Target, a tetratricopeptide repeat-containing protein from Fibrobacter: MDDFERLLNEGNEAYKKDNYNKAVICYEDALKLVTDEKKFKFKSILSMMGRCYRQIGNPSSVIDLATEVKQKFGQNFINSAFLTTVAAAYADMREYGKAHICVNEAIRLEKGKISGPLQAVIDRIEK

Starting nanobody, numbered sequentially along the chain: QVQLQESGGGLVQAGGSLRLSCTVSGRTSSYNSTGWFRQAAGKGREFVAAMIWSVDVTYHTDSVKGRFTISKDSAKNTMYLQMNSLKPEDTAVYYCAHGRPGSLELSPGDKANWGQGTQVTVSS

All structures and binding changes here are computed predictions, not measurements.

## Candidate 1

Would the binder mutations S30I and S54R strengthen its predicted grip on the target?

Result: No, the predicted grip is far weaker. In the starting design, our first baseline, S30 in CDR1 grazes target E126, and S54 in CDR2 hydrogen-bonds to target N104. The candidate has no reliable pose. Arginine may be too long for the space that serine fills, though the pair does not separate the two effects.

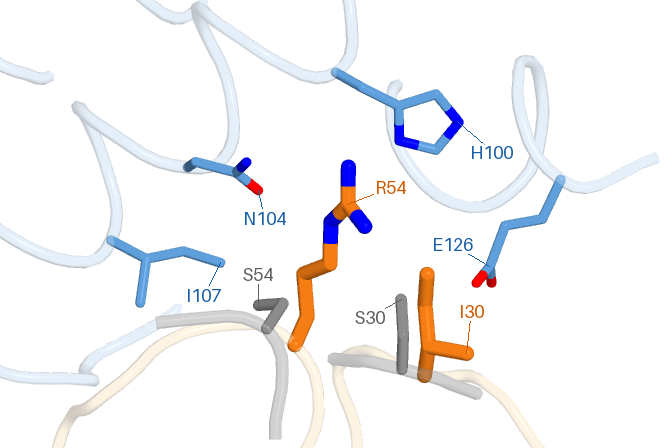
S54R and S30I near target H100, N104, I107 and E126, with old side chains gray, new ones orange and target residues blue. Dashes in these pictures mark polar contacts in a single prediction; the text goes by what most predictions agree on, which may be fewer bonds.

## Candidate 2

Indicate whether S29G with S54A raises, lowers or preserves predicted binding.

Result: It lowers predicted binding. The binder's S29 in CDR1 hydrogen-bonds to target E126, as S54 does to target N104. Glycine and alanine both lack the serine hydroxyl, which plausibly explains why no dependable pose emerges.

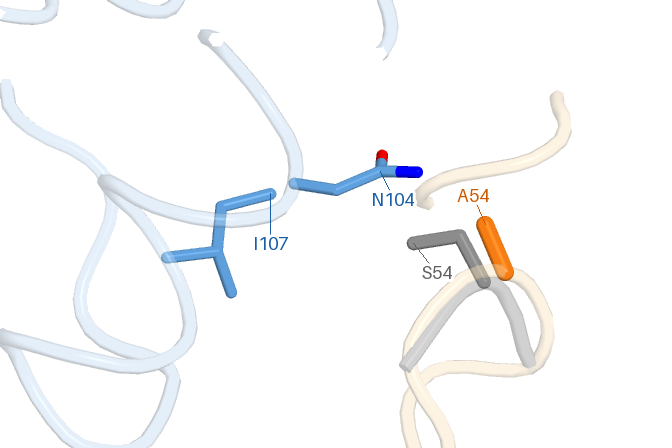
S54A beside target N104 and I107.

## Candidate 3

Predict the outcome of V55E and G102Q on complex formation.

Result: Complex formation is predicted to be strongly disfavoured. The binder's V55 in CDR2 rests against target N104, while G102 in CDR3 makes no consistent contact. The candidate's placement is uncertain. Glutamate may bring a poorly accommodated charge to a packing site, and glutamine may restrict a loop that needs glycine's flexibility.

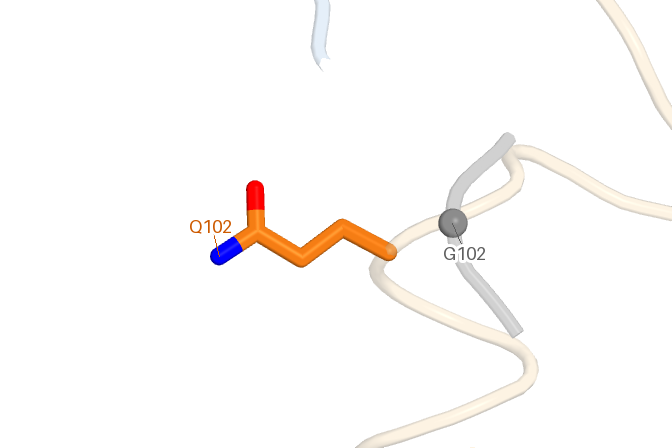
G102Q laid onto the earlier design's pose, with no target residue close enough to draw.

## Candidate 4

Do Y31L and S103G leave the predicted affinity intact?

Result: No, predicted affinity drops sharply. The binder's Y31 in CDR1 hydrogen-bonds to target H100 and nestles against target H100, V103, I107, I122 and E126, whereas S103 in CDR3 has no steady partner. No convincing pose remains. Leucine is hydrophobic but lacks the broad ring and the hydroxyl, making Y31L the likelier cause.

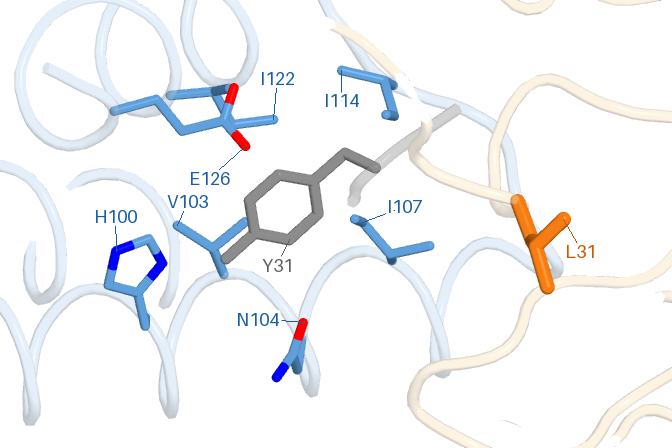
Y31L laid onto the earlier design's pose, among target H100, V103, N104, I107, I114, I122 and E126.

## Candidate 5

Would S30D and Y31K be expected to tighten the binder's hold?

Result: No, the expected hold is much weaker. The binder again gives up the Y31 contacts and cannot be placed with confidence. Charged, flexible lysine seems a poor substitute for a ring on a largely nonpolar patch. Aspartate at binder position 30 could also be repelled by nearby target E126.

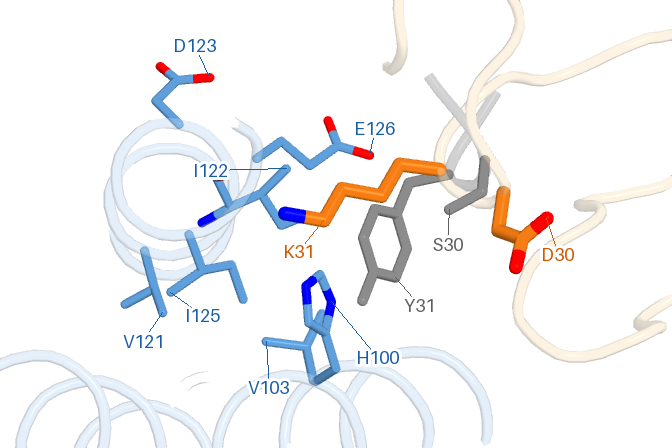
Y31K and S30D laid onto the earlier design's pose, near target H100, V103, V121, I122, D123, I125 and E126.

## Candidate 6

Indicate whether S30I with S103N raises, lowers or preserves modelled binding.

Result: It raises modelled binding, and both mutations enter the baseline. Where the binder's S30 only brushed target E126, I30 hydrogen-bonds to it through the backbone. Binder N103, like the serine before it, has no steady contact, but R100 in CDR3 now leans on target Q119.

The new bond does not use isoleucine's side chain, so any benefit may come from positioning the loop. Since S30I is tolerated here, S54R becomes the main suspect in candidate 1.

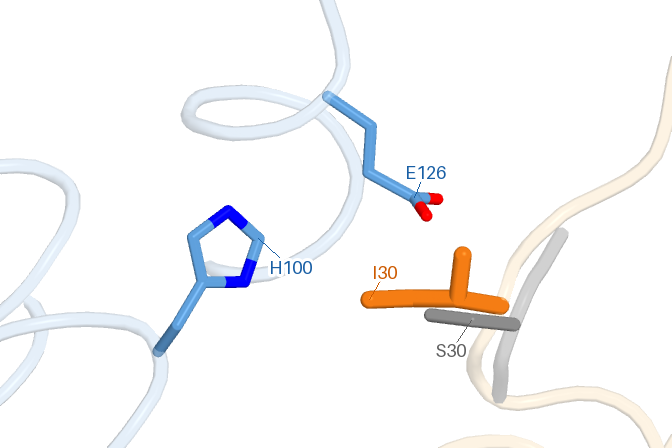
S30I near target H100 and E126.

## Candidate 7

Predict how S54R and P101S affect complex formation.

Result: Complex formation is predicted to be heavily disfavoured. In the baseline, binder S54 bonds to target N104, and P101 in CDR3 sits against target I114. The candidate finds no trustworthy pose. This again suggests that arginine fits badly at 54, although losing proline's rigidity and nonpolar surface could contribute.

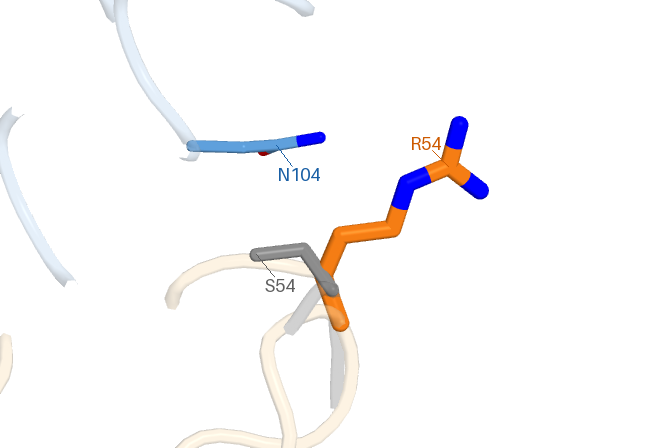
S54R beside target N104.

## Candidate 8

Does the computed affinity survive I52V and D56Y intact?

Result: No, computed affinity falls steeply. Both positions are in the binder's CDR2, where I52 packs against target G112 and D56 lies at the edge of target R108. The new pose is unresolved. Shorter valine may fail to reach the target's glycine, while tyrosine adds bulk and removes a negative charge near the arginine.

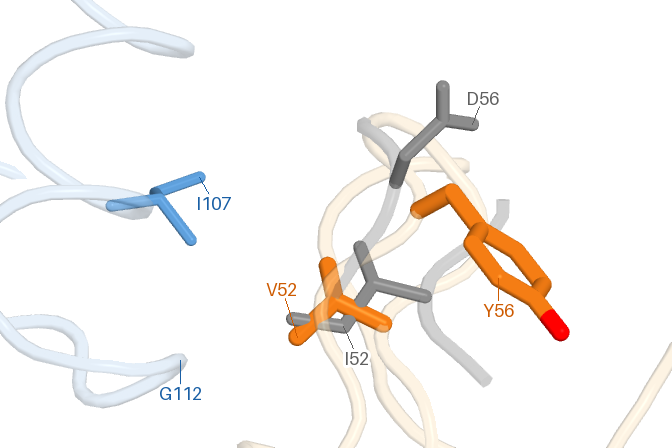
I52V and D56Y near target I107 and G112.

## Candidate 9

Would V55E and P101T strengthen the predicted grip?

Result: No, they are predicted to weaken it greatly. Binder V55 now lies against target N104 and R108, and P101 against target I114. The candidate yields no reliable pose. Glutamate might seem a natural partner for R108, but both candidates carrying V55E fare badly, suggesting that compact nonpolar packing matters more here. P101T may share the blame.

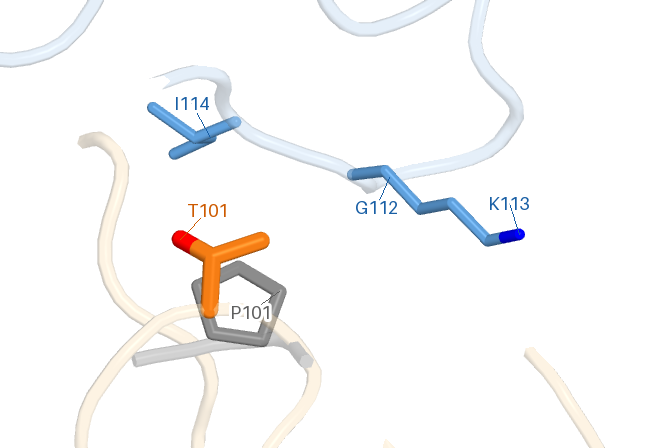
P101T laid onto the earlier design's pose, near target G112, K113 and I114.

## Candidate 10

Indicate whether N32G with L104V raises, lowers or preserves predicted binding.

Result: It raises predicted binding, and both mutations are carried forward. Binder position 32 in CDR1 has no steady contact before or after. In CDR3, V104 packs against target G112, where L104 had no regular partner. Meanwhile, binder R100 loses its hydrogen bond and packing with target Q119, and P101 its packing with target I114.

The smaller valine may let CDR3 settle differently against the target's loop, but the contacts alone do not explain the net gain.

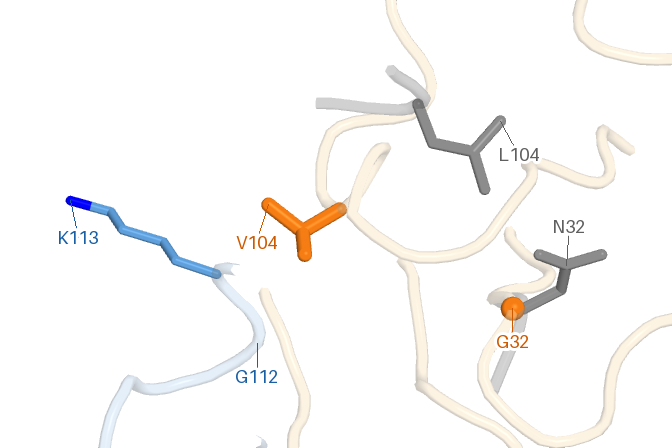
L104V and N32G, with the old binder laid onto the new pose, and target G112 and K113.

## Candidate 11

Predict the effect of P101R and G102V on complex formation.

Result: Complex formation is predicted to be disfavoured. Binder P101 skims target I114 and Q119, and R101 only skims I114. Binder V102 packs against target G112, firming up glycine's faint contact with G112 and I114. That extra packing does not bring a gain, perhaps because replacing proline and glycine disturbs the shape of CDR3.

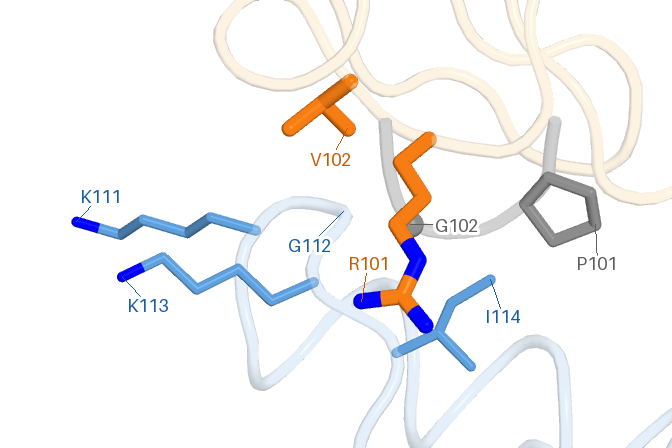
G102V and P101R, with the old binder laid onto the new pose, near target K111, G112, K113 and I114.

## Candidate 12

Do Y59R and R100K leave the modelled affinity unchanged?

Result: No, modelled affinity increases, and the baseline takes on both mutations. In the binder's CDR2, R59 keeps the hydrogen bond that Y59 made to the backbone of target K111. Neither R100 nor K100 contacts the target steadily. Elsewhere, binder S54 adds a backbone hydrogen bond to target N104, and V57 gains packing against target R108.

Arginine is a long, flexible donor suited to reaching a backbone carbonyl, and it may let CDR2 sit more snugly. Neither mutation is tested alone, so the credit cannot be assigned.

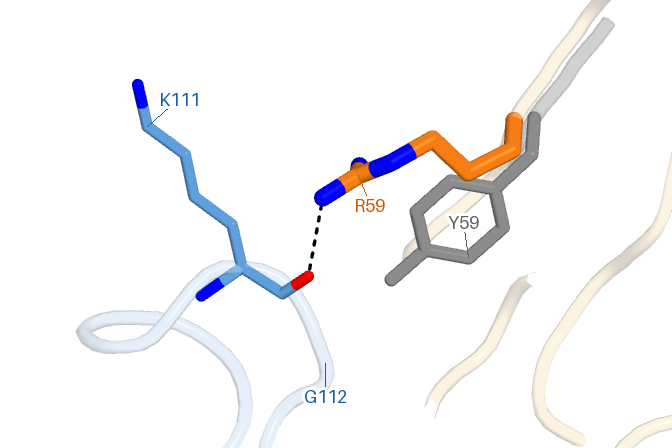
Y59R beside target K111 and G112.

## Candidate 13

Would I30L and G102T improve the computed grip on the target?

Result: No, the computed grip is far weaker. Binder L30 keeps the backbone bond to target E126. T102 grazes only target I114, where glycine also brushed G112 and K113. Binder V57 gains packing on target G112, but CDR2 loses the S54 backbone bond to target N104, the V55 packing on target I107 and the R59 bond to target K111. Changes in the other loops appear to unseat CDR2.

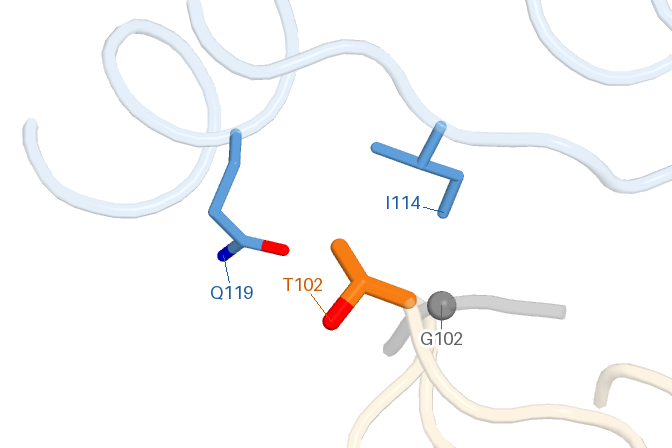
G102T near target I114 and Q119.

## Candidate 14

Indicate whether T28A with S54D raises, lowers or preserves expected binding.

Result: It lowers expected binding substantially. Binder T28 in CDR1 is only marginally in touch with target E126, while S54 bonds to target N104 through both backbone and side chain. No credible pose is found. S54D is the likelier cause, since arginine, alanine and aspartate all appear in weaker candidates and none reproduces serine's small, neutral hydroxyl.

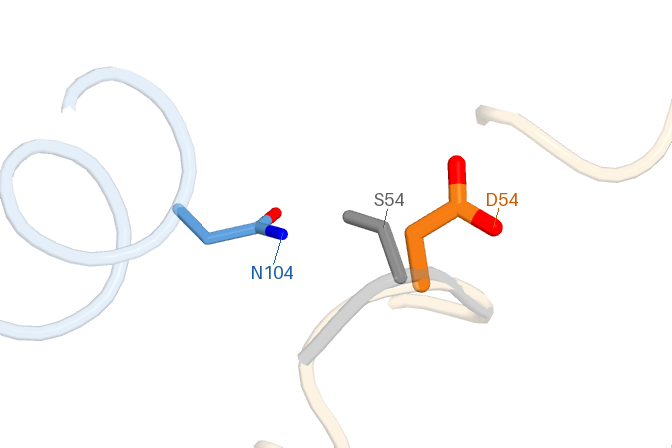
S54D laid onto the earlier design's pose, beside target N104.

## Candidate 15

Predict what R59G and G102V do to complex formation.

Result: Complex formation is predicted to be disfavoured. With no side chain, binder G59 loses the hydrogen bond to target K111. Binder V102 replaces glycine's light contacts with a backbone-to-backbone hydrogen bond to target I114. That bond apparently cannot offset the loss at 59, or a possible cost of replacing glycine at 102.

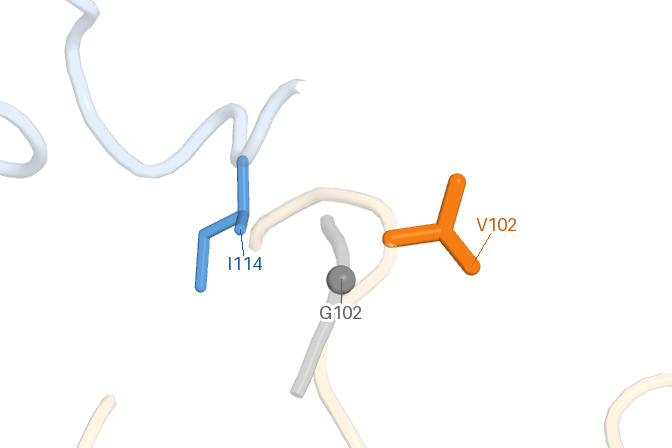
G102V beside target I114.

## Candidate 16

Do I30H and V104S keep the predicted affinity intact?

Result: No, predicted affinity drops a long way. Binder H30 retains the backbone bond to target E126. Where V104 now only brushes target K111 and G112, S104 hydrogen-bonds to the G112 backbone, and binder G102 gains a backbone bond to target Q119. However, binder S54 loses its backbone bond to target N104, and V55 slips off target I107. As in candidate 13, the seating of CDR2 seems to matter more than contacts gained elsewhere.

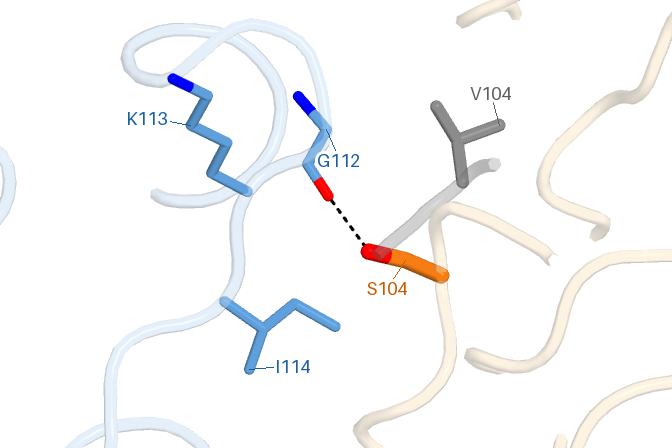
V104S, with the old binder laid onto the new pose, near target G112, K113 and I114.

## What the target wants

The best design is candidate 12, which carries S30I, N32G, Y59R, R100K, S103N and L104V. It is predicted to bind far better than the start, with moderate confidence in its interface.

Final sequence: QVQLQESGGGLVQAGGSLRLSCTVSGRTSIYGSTGWFRQAAGKGREFVAAMIWSVDVTRHTDSVKGRFTISKDSAKNTMYLQMNSLKPEDTAVYYCAHGKPGNVELSPGDKANWGQGTQVTVSS

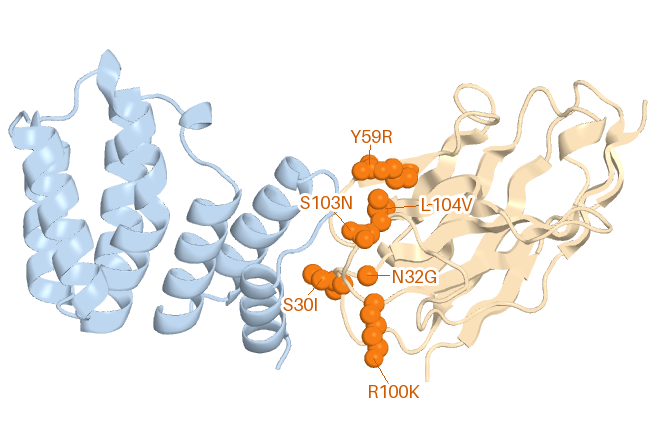
The whole final complex, with the target pale blue, the binder pale orange and side chains that differ from the start as orange spheres.

The predictions favour a binder whose CDR1 and CDR2 carry the interface, though paired mutations leave each individual preference an inference. In CDR1, they favour tyrosine at 31, bonding to target H100 and covering the patch around target V103, I107 and I122. Serine at 29 and the backbone of 30 hold target E126, with isoleucine the preferred side chain at 30.

In CDR2, they favour a small hydroxyl at 54 for target N104 and a long hydrogen-bond donor at 59, such as arginine, for the target K111 backbone. Nonpolar side chains complete the fit: I52 against target G112, V55 against target N104, I107 and R108, and V57 against target R108 and K111. CDR3 touches the target only lightly and fares best with P101, G102 and V104.

The predictions argue against removing the ring at binder position 31, replacing serine at 54, placing glutamate at 55, or gaining CDR3 contacts at the expense of the CDR2 fit.